# Substitutions in a minibinder against a Microbacterium LysM protein

The target was the LysM peptidoglycan-binding domain-containing protein from Microbacterium.

Target sequence: MTPRPNGTYIPGGGFGDCAESAYIHMGSQDGQAPTASLSGKLVDTGVREFAAGTPTLTEDGLIATYTVAPGDTPAAIGDRFCIWNGMSLTTLNGIPGSTAIQPGQVLVLDPAAVPGFVFDYPYDD

Starting binder sequence: GLSMDEQKKISDEVFAKVDNAKSFEEKIRILEEAVKKYPEIEALQHPLDDMRVLSKWYYAKHGQ

Backbone model:
């Protein structure tokens, strides 16, 4: 078994245009409600096809959220911001994975950068 | 072995299947199969471990 977050294992190195990887962690410890967190650092590698939306930064310049543009996909958004498991952006944001993201939706990219973030796993059945 | 880009592509395909699955049991089955097929992709172990714990919590909360 691989180690858990905080001694959390994430893929070594980068991918695509990214020198390093960030990773969305979602899970729980026994007897506790599930939590979500981001490990690694978000880097905006630039607008691209299927990731043409607009990030919002904290006062300190940290990437916090992303407003979905028409045609965007979670995977491409992940690739743009160096998130290894960009498909998990829907789950992180309480959107069931089979549900397409919609233009204008605001997605949390980094839970630690969003005051009041609440993770509610979107169980479909 | 697989490059990081190849591992990423495989992982994206697995995560898409997991996201489309409707139950924790099916999500876990998909991840178990992927870990067995690609033991060198350590990034798949995380979601499998996390899904098992999340499933246990969910069913304990909802009486399953």
């Amino acid at each position: 078994m691989t180690p858990r977050p905080n001694g959390t294992y994430i893929p070594g190195g980068g991918f695509g245009d990214c020198a390093e990887s960030a990773y969305i962690h979602m899970g729980s410890q026994d007897g506790q409600a599930p939590t979500a967190s981001l490990s690694g650092k978000l880097v905006d590698t630039g607008v691209r096809e299927f990731a043409a939306g607009t990030p919002t930064l904290t006062e300190d310049g940290l990437i916090a959220t992303y407003t979905v543009a028409p045609g965007d996909t979670p995977a491409a958004i992940g690739d743009r911001f160096c998130i290894w498991n960009g498909m998990s952006l829907t789950t992180l944001n309480g959107i069931p994975g089979s549900t397409a993201i919609q233009p204008g939706q605001v997605l949390v990219l980094d839970p630690a950068a969003v005051p009041g973030f609440v993770f509610d796993y979107p169980y479909d059945d | 072995g697989l490059s990081m880009d190849e591992q990423k592509k495989i992982s994206d395909e697995v995560f898409a299947k997991v996201d489309n699955a409707k139950s924790f049991e099916e999500k876990i089955r998909i991840l178990e199969e992927a870990v067995k097929k690609y033991p060198e992709i350590e990034a798949l172990q995380h979601p499998l471990d996390d899904m098992r714990v999340l499933s246990k919590w969910y069913y304990a909360k909802h009486g399953q």

Every structure and outcome here was computed, and none was measured.

## 1. Q45→L

Q45, in binder helix 3, only grazed target M1. With leucine there, the candidate matched the starting design in silico and was not kept. L45 packed against target Y9 while binder E42 stopped doing so, which suggested a trade with no net gain.

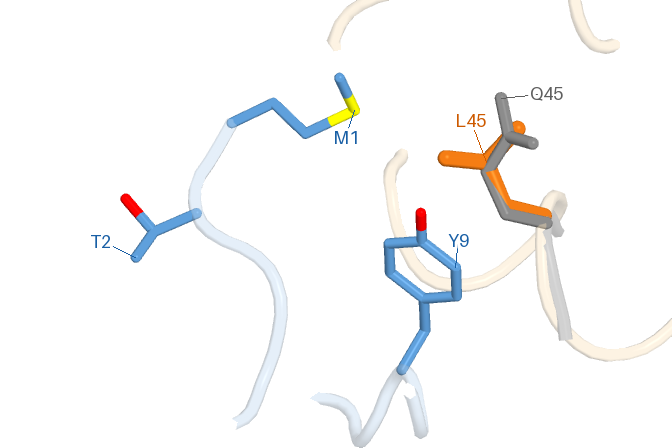
Q45→L near target M1, T2 and Y9, with the old side chain gray, the new one orange and target residues blue. Each close-up shows one of several predicted models, with close polar atoms joined by dashes; the text goes by what most predictions agree on, which may be fewer bonds.

## 2. D50→R + R52→E

In binder helix 3, D50 formed a salt bridge with target R4 and rested on M26, while binder R52 had no lasting target contact. Reversing both charges was expected to reduce affinity, and no reliable binding arrangement emerged. Repulsion between the new arginine and target R4 was a plausible cause, though neither substitution was tested alone.

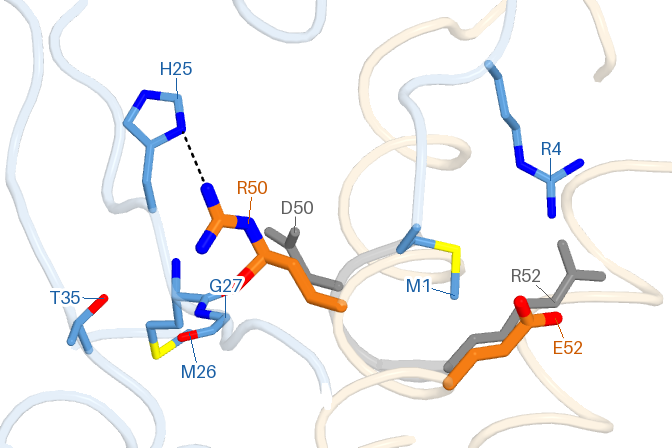
D50→R + R52→E near target R4, H25 and M26.

## 3. L54→A

Binder L54, in helix 3, lay against target P34 and Y121. The alanine candidate underperformed the starting design in silico. A54 reached only Y121, and although binder D19 gained a hydrogen bond to the backbone of target S98, a methyl group was probably too small for this hydrophobic patch.

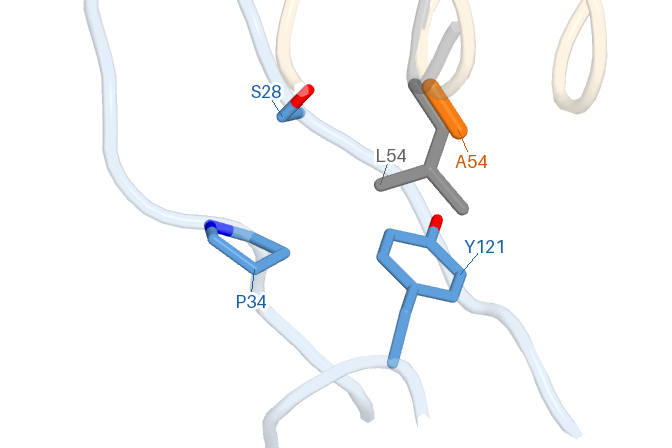
L54→A beside target S28, P34 and Y121.

## 4. D49→E

D49, in binder helix 3, touched target M1. Lengthening it to glutamate left predicted affinity about level, and the starting design remained the running best. E49 found no steady partner, so the M1 contact probably mattered little.

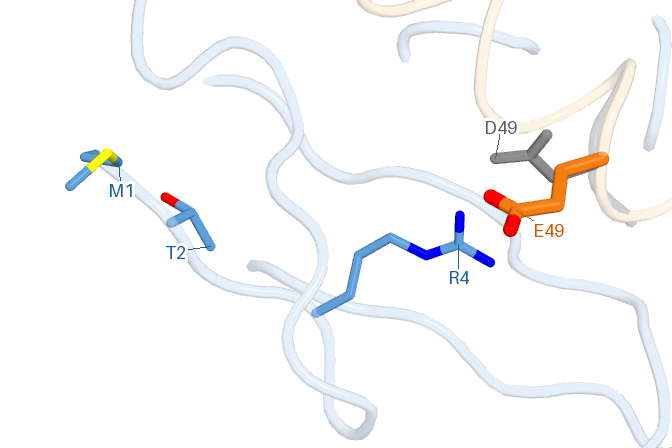
D49→E near target M1, T2 and R4.

## 5. D5→N + F15→A + H46→Y + W57→Y

In binder helix 1, D5 hydrogen-bonded to the backbone of target G16, and F15 lay against target N85 and M87. In helix 3, H46 touched target R4, T8 and Y9, and W57 covered target A33 and P34. Together, the substitutions were expected to enhance affinity, and the candidate became the running best.

N5 kept the backbone bond, and A15 retained only target M87. Y46 met target Y9 and Y23, while Y57 added target Q32 to the tryptophan's partners. Aromatic packing around Y46 may have helped, but no single substitution could be credited.

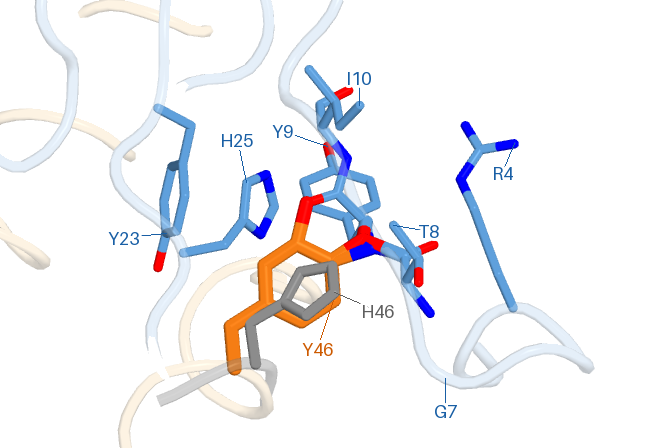
H46→Y among target R4, T8, Y9 and Y23.

## 6. P47→E

Binder P47, within helix 3, made only glancing contact with target Y23. The glutamate candidate outperformed the running best by a wide margin in silico and replaced it. E47 hydrogen-bonded to target Y23, a natural pairing of carboxylate and tyrosine. Removing proline may also have steadied the helix by restoring a backbone NH, so the gain need not have come from the new side chain.

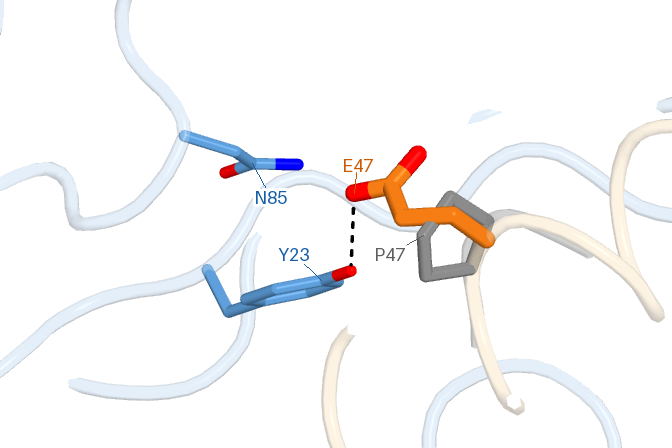
P47→E beside target Y23 and N85.

## 7. Y58→H

Y58, late in binder helix 3, packed against target Y123. Histidine there was expected to reduce affinity sharply. H58 merely brushed target Y123 and D125, and binder E47 lost its bond to target Y23. The smaller, more polar ring probably seated this end of the helix less well.

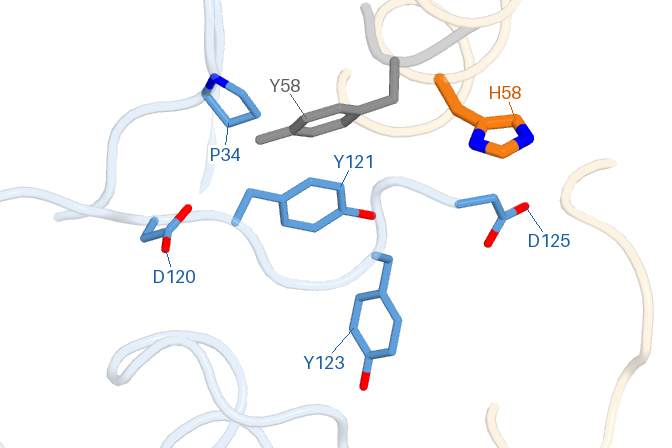
Y58→H near target Y121, Y123 and D125.

## 8. M4→Q + A43→W + Y46→R + V53→I

M4, in binder helix 1, touched target P11, G12, G13 and W84. Along helix 3, A43 met target Y9 and W84, Y46 met target R4 and Y9, and V53 met target G27 and S28. This candidate greatly underperformed the running best in silico.

Q4 kept target W84 and hydrogen-bonded to the G13 backbone, while W43 spread over target I10, P11, Y23, W84 and N85. R46 kept target Y9 and hydrogen-bonded to H25, and I53 retained only target S28. These contacts did not explain the loss, although tryptophan may have crowded a site suited to alanine.

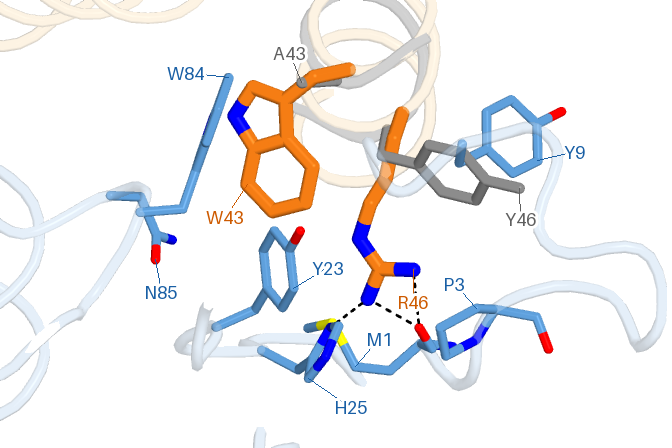
Y46→R + A43→W among target Y9, Y23, H25 and W84.

## 9. Y46→N

Binder Y46 lay against target R4 and Y9. Asparagine performed about as well in silico and was not adopted. N46 touched target Y9 and Y23 and hydrogen-bonded to the latter, so a small polar group could apparently stand in for the ring.

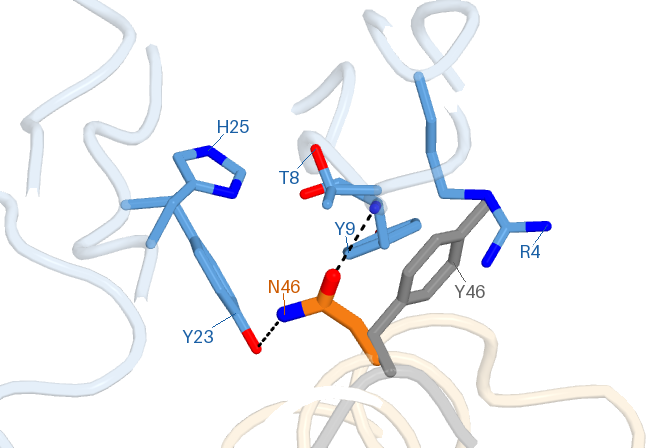
Y46→N near target R4, Y9 and Y23.

## 10. Y58→L

In the running best, Y58 still rested on target Y123. Exchanging it for leucine was expected to reduce affinity. L58 contacted target Y121 and Y123, and binder A16 and L54 picked up target M87 and G27, respectively, but binder E47 lost its bond to target Y23. Leucine cost less than histidine had, suggesting that nonpolar bulk partly replaced the tyrosine.

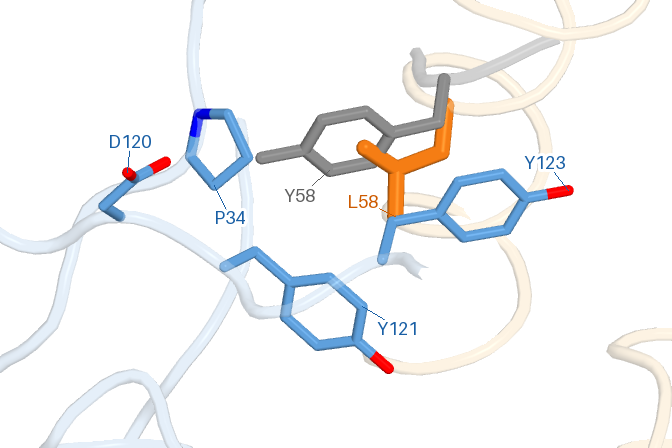
Y58→L beside target P34, Y121 and Y123.

## 11. A15→F + Y58→H

Binder A15 touched target M87, and binder Y58 touched target Y123. In silico, the double substitution underperformed the running best.

The binder shifted, with its F15 against target N85 and its H58 against target Y123. Binder M4 traded target G12 for C18, A43 traded target Y9 for Y23, and N5 lost its bond to target G16. The setback was milder than with Y58→H alone, hinting that phenylalanine partly compensated.

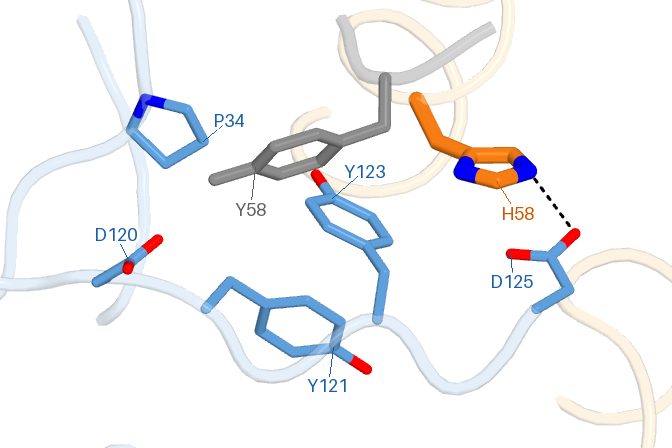
Y58→H with target P34, Y121, Y123 and D125.

## 12. M4→A + N5→E + E47→F + L54→F

Binder M4 contacted target P11, G12, G13 and W84, and L54 contacted target P34 and Y121. Binder N5 and E47 hydrogen-bonded to the target's G16 backbone and Y23, respectively. The combination was expected to reduce affinity greatly, and the binder could not be placed with confidence. Lost methionine packing or crowding by the new rings may have contributed, but their effects could not be separated.

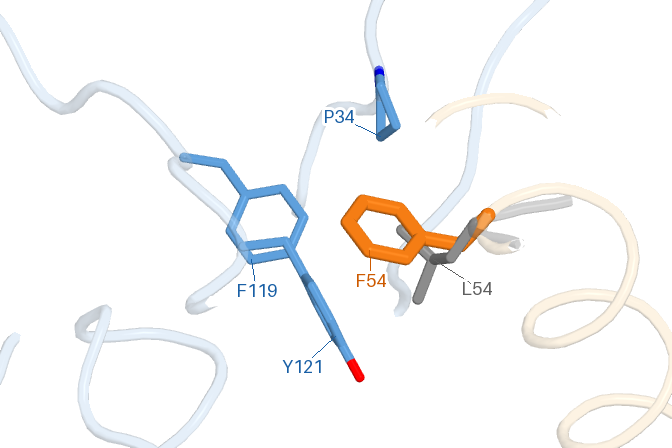
L54→F laid onto the earlier design's pose, near target P34, F119 and Y121.

## 13. A15→F + K56→D

Binder A15 sat against target M87, while K56, in binder helix 3, had no persistent target contact. This candidate outperformed the running best in silico, and both substitutions were carried forward.

Binder F15 met target N85, and D56 stayed off the interface. In a shifted pose, binder M4 traded target G12 for C18, Y46 reached target H25, and the E47 backbone hydrogen-bonded to target Y23. Binder N5 and F24 let go of target G16 and Y121, respectively. The similar shift in candidate 11 pointed to a role for phenylalanine, though the charge reversal could also have contributed.

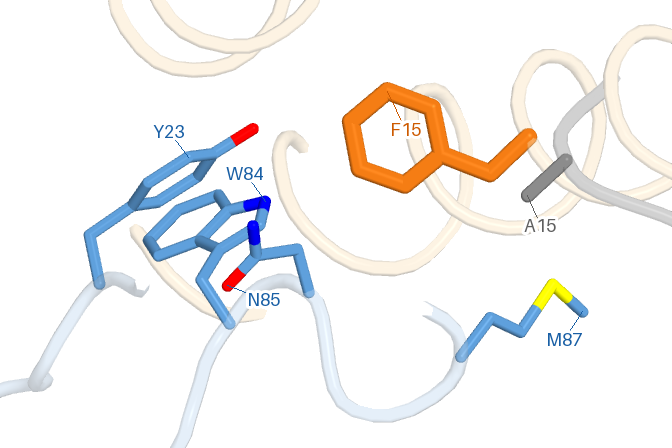
A15→F near target Y23, W84, N85 and M87.

## 14. Y57→R

Binder Y57 lay across target Q32, A33, P34 and Y121. Arginine in its place was expected to reduce affinity.

R57 touched target S28, Q32 and P34, hydrogen-bonded to the G31 and Q32 backbones, and formed a salt bridge with D124. The binder moved, gaining some helix 1 contacts but losing those from M4, E47 and D50 to target C18, N85 and H25, respectively. The new polar bonds apparently did not make up for a broad ring against this loop.

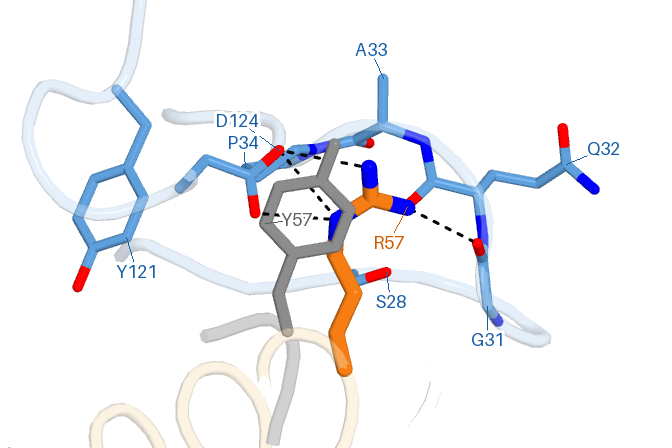
Y57→R among target G31, Q32, P34 and D124.

## 15. D19→Y

D19, in binder helix 1, touched target M87. Tyrosine made little difference to predicted affinity and was not retained. Y19 packed against target T8, Y9 and M87 and hydrogen-bonded to the P5 and G97 backbones. Why these added contacts brought no benefit was unclear.

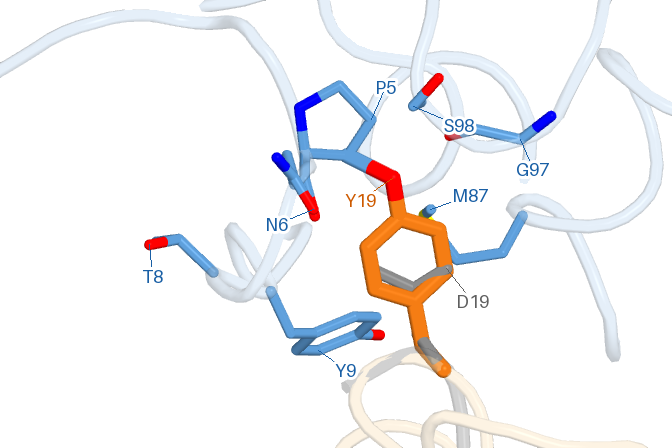
D19→Y near target P5, T8, Y9, M87 and G97.

## 16. E47→V

Binder E47 hydrogen-bonded to target Y23 and N85, and its backbone also engaged Y23. The valine candidate drew level in silico, so glutamate stayed.

V47 simply packed against target N85. Binder F15 gained target M87, and A43 exchanged its backbone bond to target Y23 for packing. The glutamate's bonds thus seemed replaceable here, suggesting that candidate 6 owed much to the removal of proline.

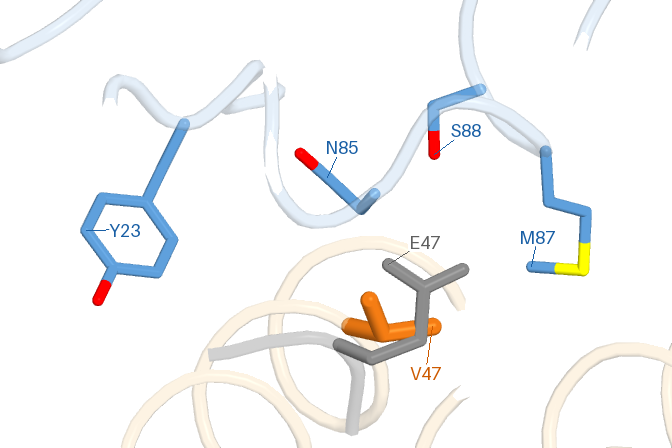
E47→V beside target Y23, N85 and M87.

## 17. M4→F + D12→F + E47→S + Y57→M

In binder helix 1, M4 touched target C18, E20 and W84, and D12 sat near the like-charged target D79. Binder E47 bonded to target Y23 and N85, and Y57 covered target Q32, A33, P34 and Y121. The candidate underperformed the running best heavily in silico.

The binder adopted a different pose. F4 met target G16 and D17, while F12 met target R48, F50, A76 and D79. S47 touched target M87, and M57 touched target M26, Y121 and Y123. The new rings may have favored a poorer arrangement, obscuring any benefit from relieving the charge repulsion.

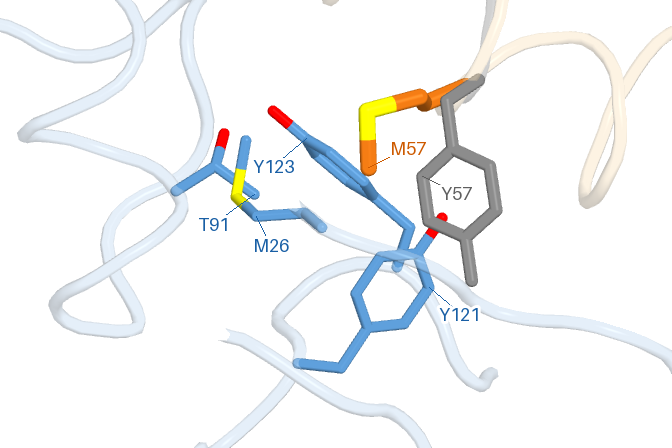
Y57→M near target M26, T91, Y121 and Y123, with the old binder laid onto the new pose.

## 18. F15→I + Y57→H

Binder F15 rested on target N85, and Y57 spanned target Q32, A33, P34 and Y121. The pair of substitutions was expected to reduce affinity.

I15 scarcely reached target M87, and H57 kept only target P34 and Y121. Reduced packing at either position probably outweighed a new contact between binder S11 and target W84 and the separation of binder D12 from target D79.

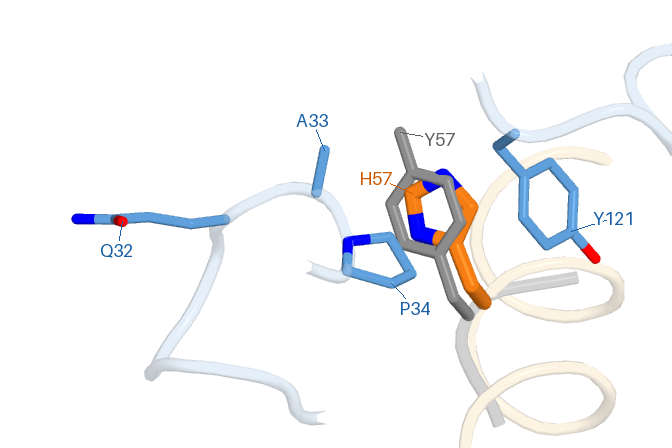
Y57→H beside target Q32, A33, P34 and Y121.

## The overall best and what the predictions favored

Candidate 13 was the overall best. It far outperformed the starting design in silico and had a confidently predicted interface. It carried D5→N + H46→Y + P47→E + K56→D + W57→Y, with position 15 back at phenylalanine.

Final binder sequence: GLSMNEQKKISDEVFAKVDNAKSFEEKIRILEEAVKKYPEIEALQYELDDMRVLSDYYYAKHGQ

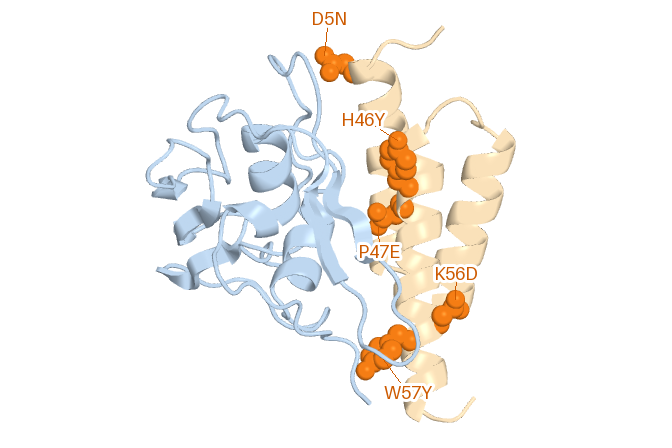
The final complex, with the target pale blue, the binder pale orange and side chains that differ from the start as orange spheres.

The predictions favored a binder whose helix 3 laid large nonpolar or aromatic side chains against the target's loops: leucine at 54 against target M26, F119 and Y121, tyrosine at 57 across target Q32 to P34, and tyrosine at 58 on target Y123. Binder position 47, near target Y23 and N85, favored glutamate over proline and later accepted valine, while 46 accepted tyrosine or asparagine.

Binder M4, Q7, K8, S11 and A43 gathered around target W84, with K8 salt-bridged to target D79. Support for methionine at 4, phenylalanine at 15, a small residue at 43 and aspartate at 50 was tentative, since it came from combined substitutions. The predictions argued most clearly against proline at 47, shrinking L54, and giving up either tyrosine at 57 or 58, even in exchange for extra contacts.